User: Which surface of the target does this nanobody cover? The target is a stress-response A/B barrel domain-containing protein from leotiomyceta.

Target sequence: MTIIHIVLFEFKPTTELELIQEVCKNMLALRHNCVHPRTNRPYIIESSGGRDNSPEGHQGGFSHGFVSHFANEQDRRYYIEEDPAHQAFVKSLDGIIQNVRVVDYEPGKY

Starting nanobody: EVQLVESGGGLVQPGGSLTLSCAASGSTDSSWSFAWYRQAPGKKRELVAGIFNGRFISYMDSVKGRFTISRDNAKNSVYLQMNSLRAEDTAVYYCAAWDLSKPYKFYWGQGTLVTVSS

Modelled complex:
Amino acid sequence: MTIIHIVLFEFKPTTELELIQEVCKNMLALRHNCVHPRTNRPYIIESSGGRDNSPEGHQGGFSHGFVSHFANEQDRRYYIEEDPAHQAFVKSLDGIIQNVRVVDYEPGKY
Amino acid sequence: EVQLVESGGGLVQPGGSLTLSCAASGSTDSSWSFAWYRQAPGKKRELVAGIFNGRFISYMDSVKGRFTISRDNAKNSVYLQMNSLRAEDTAVYYCAAWDLSKPYKFYWGQGTLVTVSS
């Protein structure tokens, strides 16, 4: 069952725009860089992201959002627990990100 | 095409020090990222330290203040200075390199064993 993975970032106020943009580029690049170790094939089905533009004012301080799709729980587990590209990306955020929110769901399960 | 060769592993007593080296061959520039990963027997691979996009250095929490990653661009080499070694630092250490401008090219060394024991 497909899993939808939603990540929201709040950057530290001192973070330069160019660095924010590089983080966004690196987050989206995970679709290409996260591969299964034996097949070397990408397993993130779809990803997108961008800067918040919601007019409703419910952002809670978060400025950027990203959505990724996994085909199954095994792929998500590998991504979270073992994938070296994901590990490197997460570590590259040290000192840049003030807060993060993650929400995952399976479409149609409420 | 990049090849990575680690060296400097060995047997060391707790509290001791080692320097790991990772020599890169092929074309890399200052925008490349390098990291040291380690894997102990029966454990998952974990990122120890990284130099990201030629500008950010980060460490896993348990090695902060004990390990130092550095890069020598002229020698095309990356180093991991490991001080105050503990038994839990025992693992095979792998050097990795990547450049996001090139698709799906995470380059790995073959690993060097570090054993910390009395």

Reply: It covers a mostly helical surface, centered on target residues Glu22 to Asn33 and Glu81 to Asp94. The binder's framework lies over target Pro84 and Gln87, its CDR2 loop meets Glu22, Lys91 and Ser92, and its CDR3 loop reaches Asn26, Asn33 and Ala88. Numbering is sequential along each chain and follows no antibody scheme. All structures here are modelled, and their binding effects are computed rather than measured.

User: What happens on changing binder tyrosine 104 to glutamine and phenylalanine 106 to tyrosine?

Reply: The pair ranks lower than the start. In CDR3, Tyr104 rests against target His32, Asn33, Val35 and Pro42, while Phe106 covers target Pro84 and Ala85. More polar side chains may suit these patches less, but the variant cannot be placed reliably, and neither replacement is tested alone.

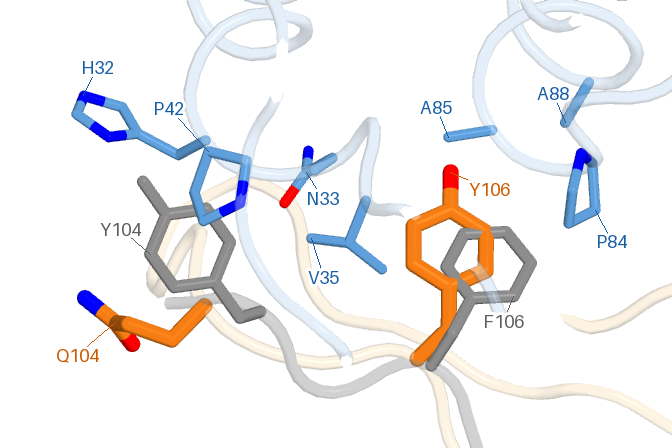
Tyrosine 104 to glutamine and phenylalanine 106 to tyrosine near target His32, Asn33 and Pro84, with old side chains gray, new ones orange and target residues blue. In every panel, a dashed line is a polar contact in that particular model; the text follows the consensus of the predictions, so the two can differ.

User: What about phenylalanine 52 to glutamate with tyrosine 59 to asparagine?

Reply: Predicted binding is greatly reduced. In CDR2, Phe52 lies against target Ala88, Lys91 and Ser92, and the backbone of Tyr59 hydrogen-bonds to target Lys91. Burying a charge where the ring sits could be costly, though the new contacts are uncertain and either replacement may contribute.

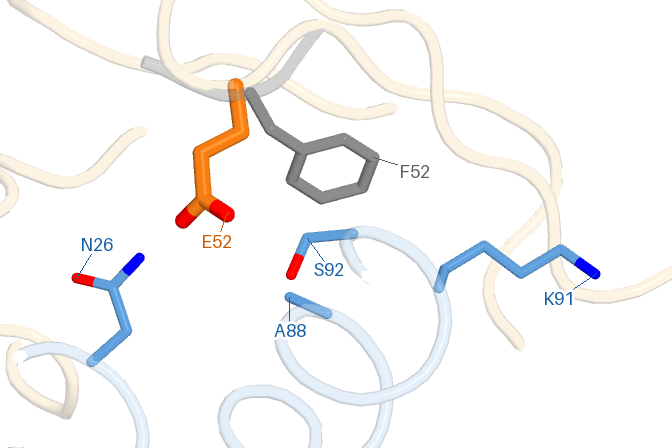
Phenylalanine 52 to glutamate, laid onto the earlier design's pose, near target Ala88, Lys91 and Ser92.

User: And arginine 55 to leucine?

Reply: This is predicted to weaken binding. Arg55 in CDR2 forms a salt bridge with target Glu22, which uncharged leucine cannot do. That loss is the likely cause, although no dependable structure of the variant confirms it.

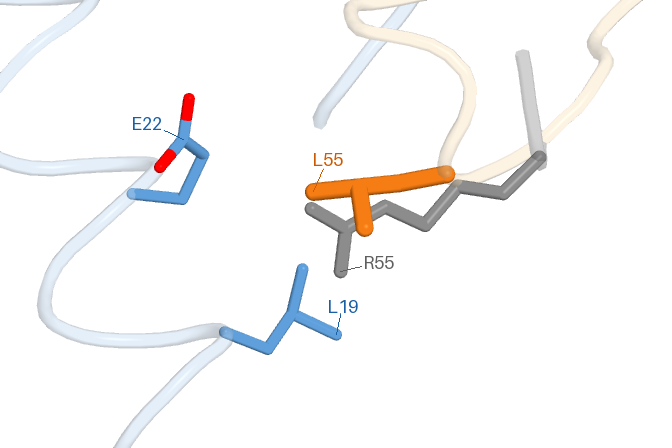
Arginine 55 to leucine beside target Leu19 and Glu22.

User: How do asparagine 53 to isoleucine and tyrosine 59 to asparagine fare?

Reply: They rank lower, so the start remains the best design so far. Isoleucine lacks the amide with which binder Asn53 hydrogen-bonds to target Glu22. Whether binder Asn59 keeps the backbone bond to target Lys91 is unclear, because the variant's placement is uncertain, and the two effects cannot be separated.

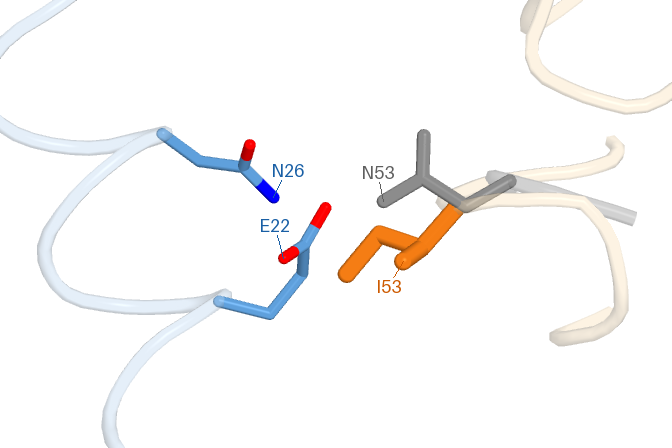
Asparagine 53 to isoleucine near target Glu22 and Asn26.

User: What does tryptophan 98 to phenylalanine with tyrosine 104 to glycine do?

Reply: This step is predicted to strengthen binding greatly, and both replacements are carried forward. Phe98 keeps the tryptophan's contact with target Ala88. Gly104 gives up the tyrosine's packing and makes a backbone hydrogen bond to target Asn33. Nearby, binder Leu100 gains contact with target Ala88, while binder Ser101 touches target Lys25 and bonds through its backbone to target Asn26. Less bulk may let CDR3 settle closer, but the credit belongs to the pair.

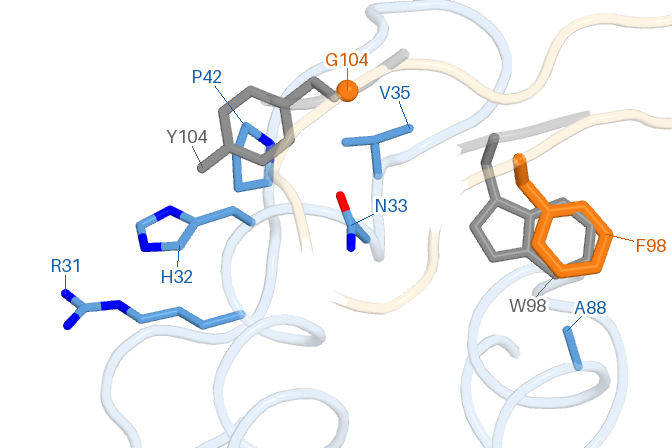
Tryptophan 98 to phenylalanine and tyrosine 104 to glycine near target His32, Asn33 and Ala88.

User: What about phenylalanine 52 to histidine?

Reply: It ranks far lower than the best design so far. His52 still meets target Lys91 and Ser92, but both it and binder Leu47 lose contact with target Ala88. The smaller, more polar ring probably covers that alanine's methyl group poorly, and contacts gained elsewhere do not compensate.

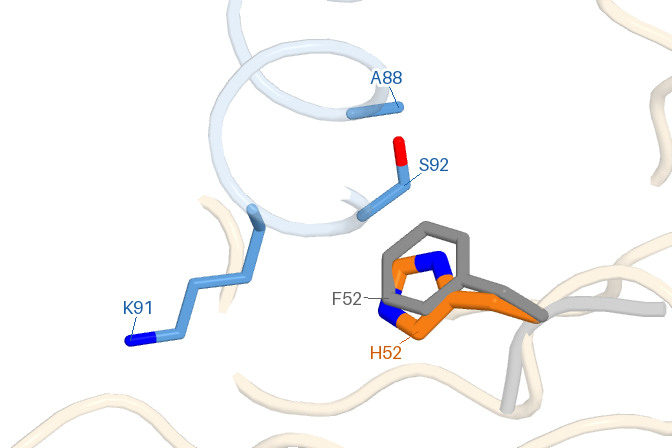
Phenylalanine 52 to histidine beside target Ala88, Lys91 and Ser92.

User: And lysine 102 to serine?

Reply: Predicted binding is essentially unchanged, and lysine stays. Lys102 in CDR3 bonds to target Asn33 through its backbone, whereas serine only grazes that residue. Other contacts shift in both directions, and the lysine side chain itself seems to contribute little.

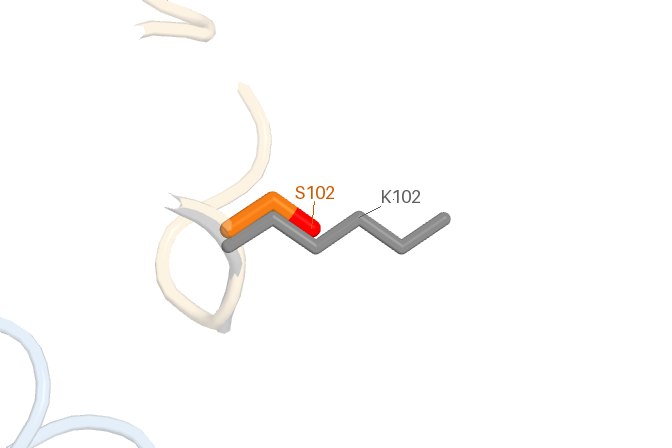
Lysine 102 to serine, with no target residue close enough to be drawn.

User: What comes of serine 58 to glutamine plus phenylalanine 98 to leucine?

Reply: The pair is computed to be strongly unfavorable. Ser58 in CDR2 sits against target Lys91 and Asp94 and hydrogen-bonds to the latter. Glutamine bonds to that aspartate's backbone but no longer packs against it. Leu98 loses the ring's contact with target Ala88, and binder Leu100 also leaves that alanine. Either disturbance could matter.

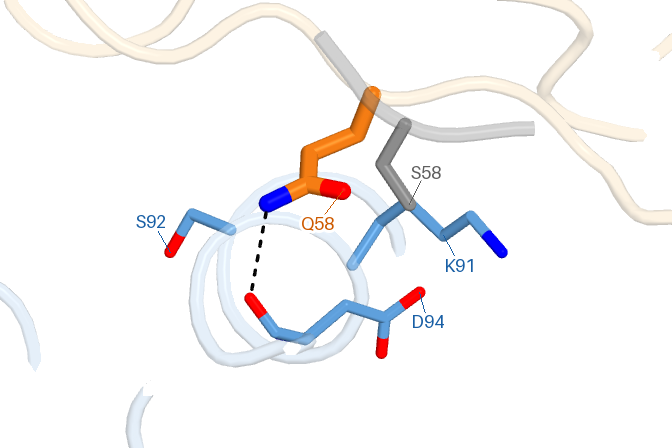
Serine 58 to glutamine near target Lys91, Ser92 and Asp94.

User: How does phenylalanine 56 to tyrosine compare?

Reply: It ranks about the same and is not kept. The CDR2 ring leaves target Ser92 and Asp94 for target Leu19, apparently exchanging one modest contact for another of similar worth.

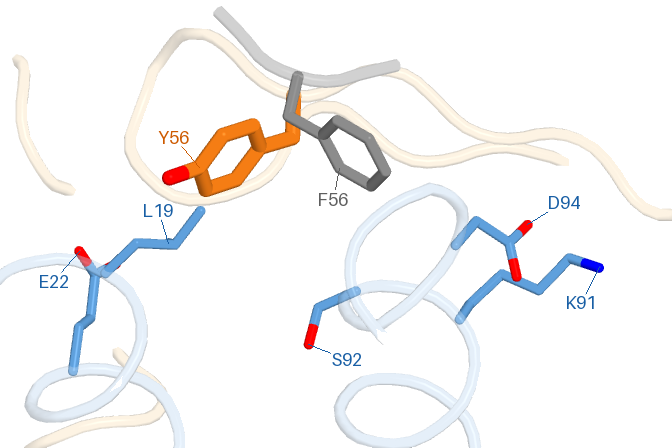
Phenylalanine 56 to tyrosine near target Leu19, Ser92 and Asp94.

User: What about serine 58 to glutamine with lysine 102 to asparagine?

Reply: This step is expected to reduce affinity sharply. Gln58 touches target Lys91 and Asp94 and bonds to the latter's backbone, while Asn102 loses the backbone bond to target Asn33. Binder Leu47 also loses contact with target Gln87. Both variants carrying Gln58 fall far, which hints that it is too long for this site, though neither isolates it.

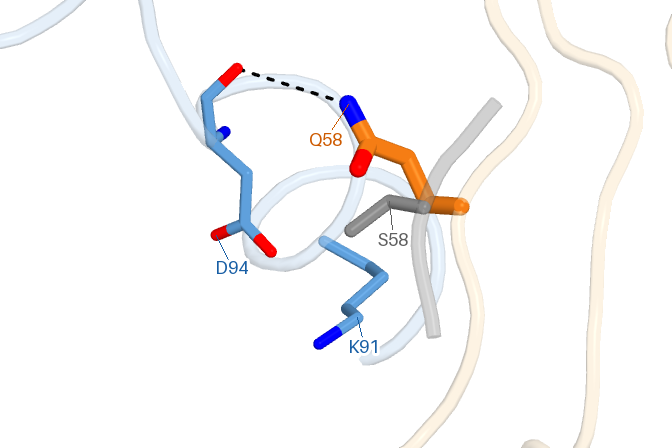
Serine 58 to glutamine beside target Lys91 and Asp94.

User: And phenylalanine 52 to tryptophan with serine 101 to aspartate?

Reply: They rank far lower. Trp52 reaches the same target residues as phenylalanine. Asp101 stays against target Lys25 but loses the backbone bond to target Asn26, and binder Arg45 loses its backbone bond to target Gln87. The larger ring or the added charge may push the interface out of alignment.

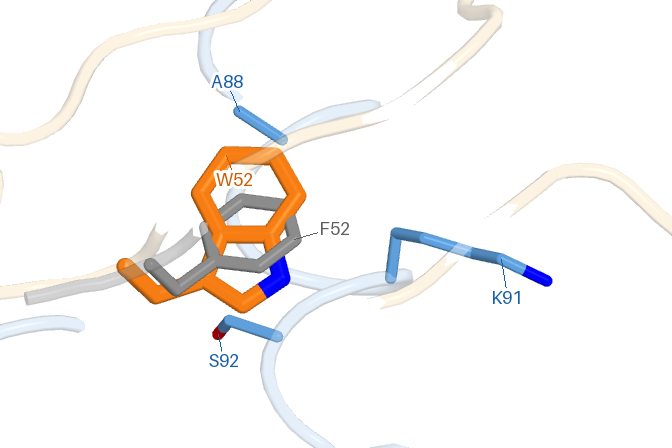
Phenylalanine 52 to tryptophan near target Ala88, Lys91 and Ser92.

User: What follows from phenylalanine 52 to glycine and phenylalanine 106 to histidine?

Reply: Predicted binding is much reduced. Glycine removes the ring covering target Ala88, Lys91 and Ser92, and histidine puts polarity where Phe106 meets nonpolar target Pro84, Ala85 and Ala88. Lost hydrophobic packing is a plausible reason, but no trustworthy arrangement emerges for this variant.

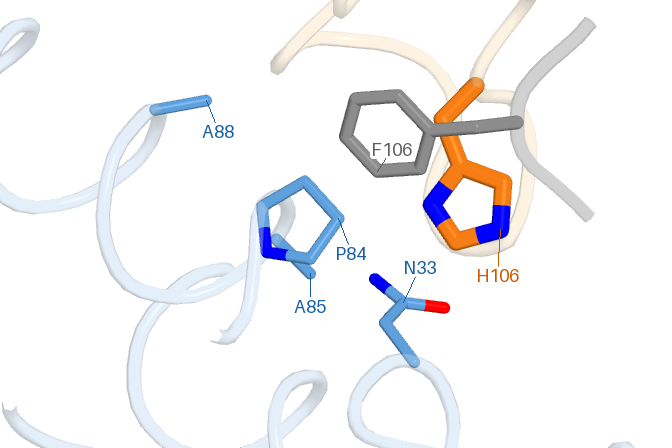
Phenylalanine 106 to histidine near target Pro84, Ala85 and Ala88.

User: How about glycine 104 to tyrosine with phenylalanine 106 to isoleucine?

Reply: Together they are predicted to weaken binding greatly. Tyr104 keeps the backbone bond to target Asn33 and adds packing there. Ile106 holds target Pro84 and Ala85 but misses Ala88, and binder Leu100 leaves target Asn26. Restored bulk at 104, shorter reach at 106, or both may be responsible.

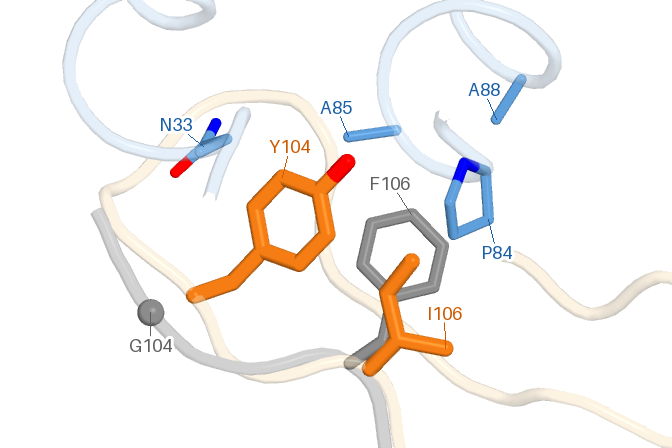
Glycine 104 to tyrosine and phenylalanine 106 to isoleucine near target Asn33, Pro84 and Ala88.

User: What does serine 101 to threonine do?

Reply: It is computed to be unfavorable. Serine's contact with target Lys25 and backbone bond to target Asn26 disappear, and threonine merely brushes target Glu22 and Asn26. Binder Leu100 also loses target Ala88. The extra methyl group may keep this part of CDR3 from seating closely.

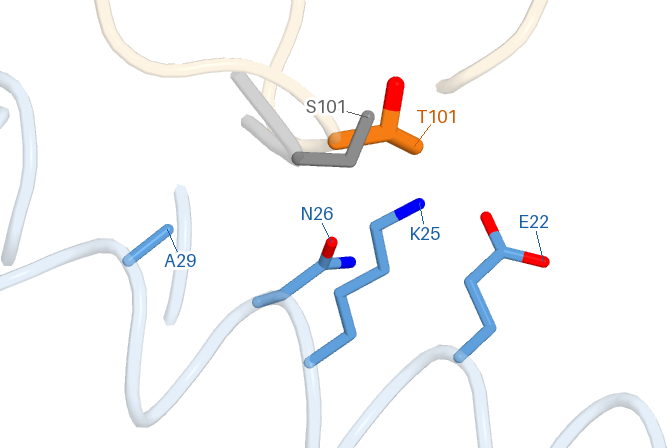
Serine 101 to threonine near target Glu22, Lys25 and Asn26.

User: And phenylalanine 56 to tyrosine with tyrosine 59 to aspartate?

Reply: This pair ranks lower. Tyr56 leaves target Ser92 and Asp94 without finding a lasting partner, and Asp59 loses the backbone bond to target Lys91. Since Tyr56 alone makes little difference, Asp59 is the likelier cause, even though its charge might seem to suit a lysine.

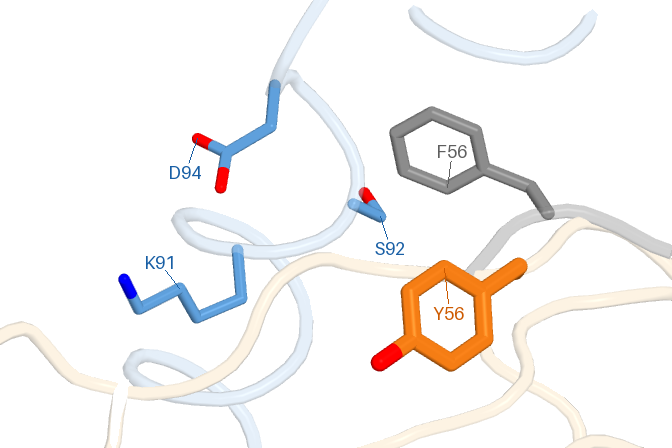
Phenylalanine 56 to tyrosine near target Lys91, Ser92 and Asp94.

User: What about phenylalanine 56 to histidine with serine 58 to alanine?

Reply: This step is expected to enhance affinity, and both replacements join the best design so far. His56 still touches target Ser92 and adds hydrogen bonds to the backbones of target Ser92 and Asp94, which phenylalanine's ring cannot make. Ala58 gives up serine's hydrogen bond but stays against target Lys91 and Asp94. A polar ring beside a small neighbor seems to suit this exposed backbone, though their separate shares are unknown.

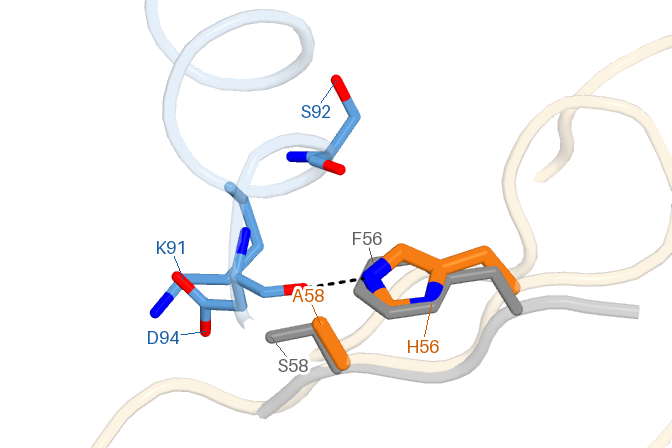
Phenylalanine 56 to histidine and serine 58 to alanine near target Lys91, Ser92 and Asp94.

User: How does aspartate 99 to tyrosine fare?

Reply: Predicted binding is improved, and the replacement is kept. Both residues at this CDR3 position make only glancing contact with target Asn33. Binder Ser101 now bonds to target Asn26 through its side chain instead of its backbone, and some neighboring packing is lost. These contacts do not clearly explain the gain.

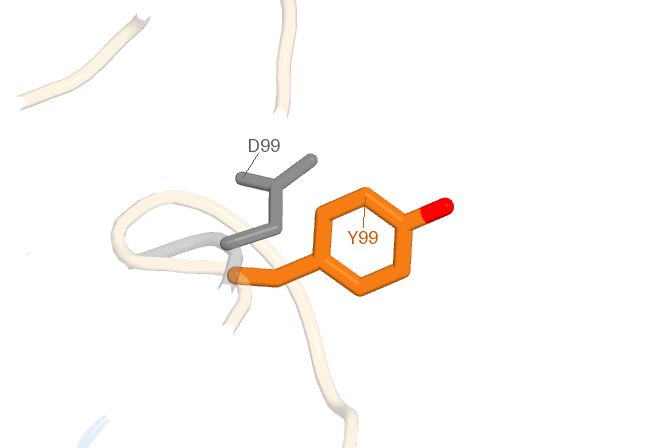
Aspartate 99 to tyrosine, with no target residue close enough to be drawn.

User: Which design ranks highest overall?

Reply: The one carrying His56, Ala58, Phe98, Tyr99 and Gly104. It ranks far higher than the start, and its interface is predicted with confidence.

Its sequence: EVQLVESGGGLVQPGGSLTLSCAASGSTDSSWSFAWYRQAPGKKRELVAGIFNGRHIAYMDSVKGRFTISRDNAKNSVYLQMNSLRAEDTAVYYCAAFYLSKPGKFYWGQGTLVTVSS

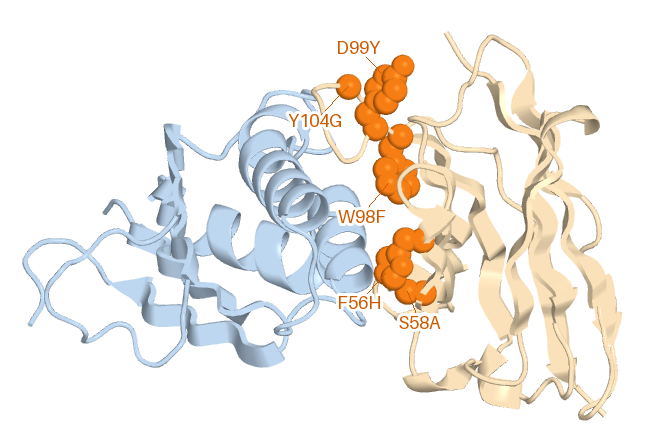
The whole final complex, with the target pale blue, the binder pale orange and side chains that differ from the start as orange spheres.

User: What does this target want from a binder?

Reply: The predictions favor hydrophobic cover over the target helix from Pro84 to Ser92, supplied by binder Phe52, Phe98 and Phe106 alongside framework Tyr37, Leu47 and Trp108. The evidence is firmest for Phe52: every variant replacing it ranks far lower, although only histidine is tested alone.

Around that core, they favor polar partners. Binder Asn53 and Arg55 suit the region of target Glu22, binder Lys44 pairs with target Glu81, and binder Tyr59 offers its backbone to target Lys91. Near target Ser92 and Asp94, the preferred binder combination is His56 with a small Ala58. In CDR3, it is Phe98 with Gly104, plus Tyr99 and an unbranched Ser101, giving a loop that hydrogen-bonds to target Asn26 and Asn33.

In the binder, the predictions argue against histidine at 52, leucine at 55 and threonine at 101. From paired replacements, and so less certainly, they also disfavor glutamine at 58, aspartate or asparagine at 59, and polar or shorter side chains at 106.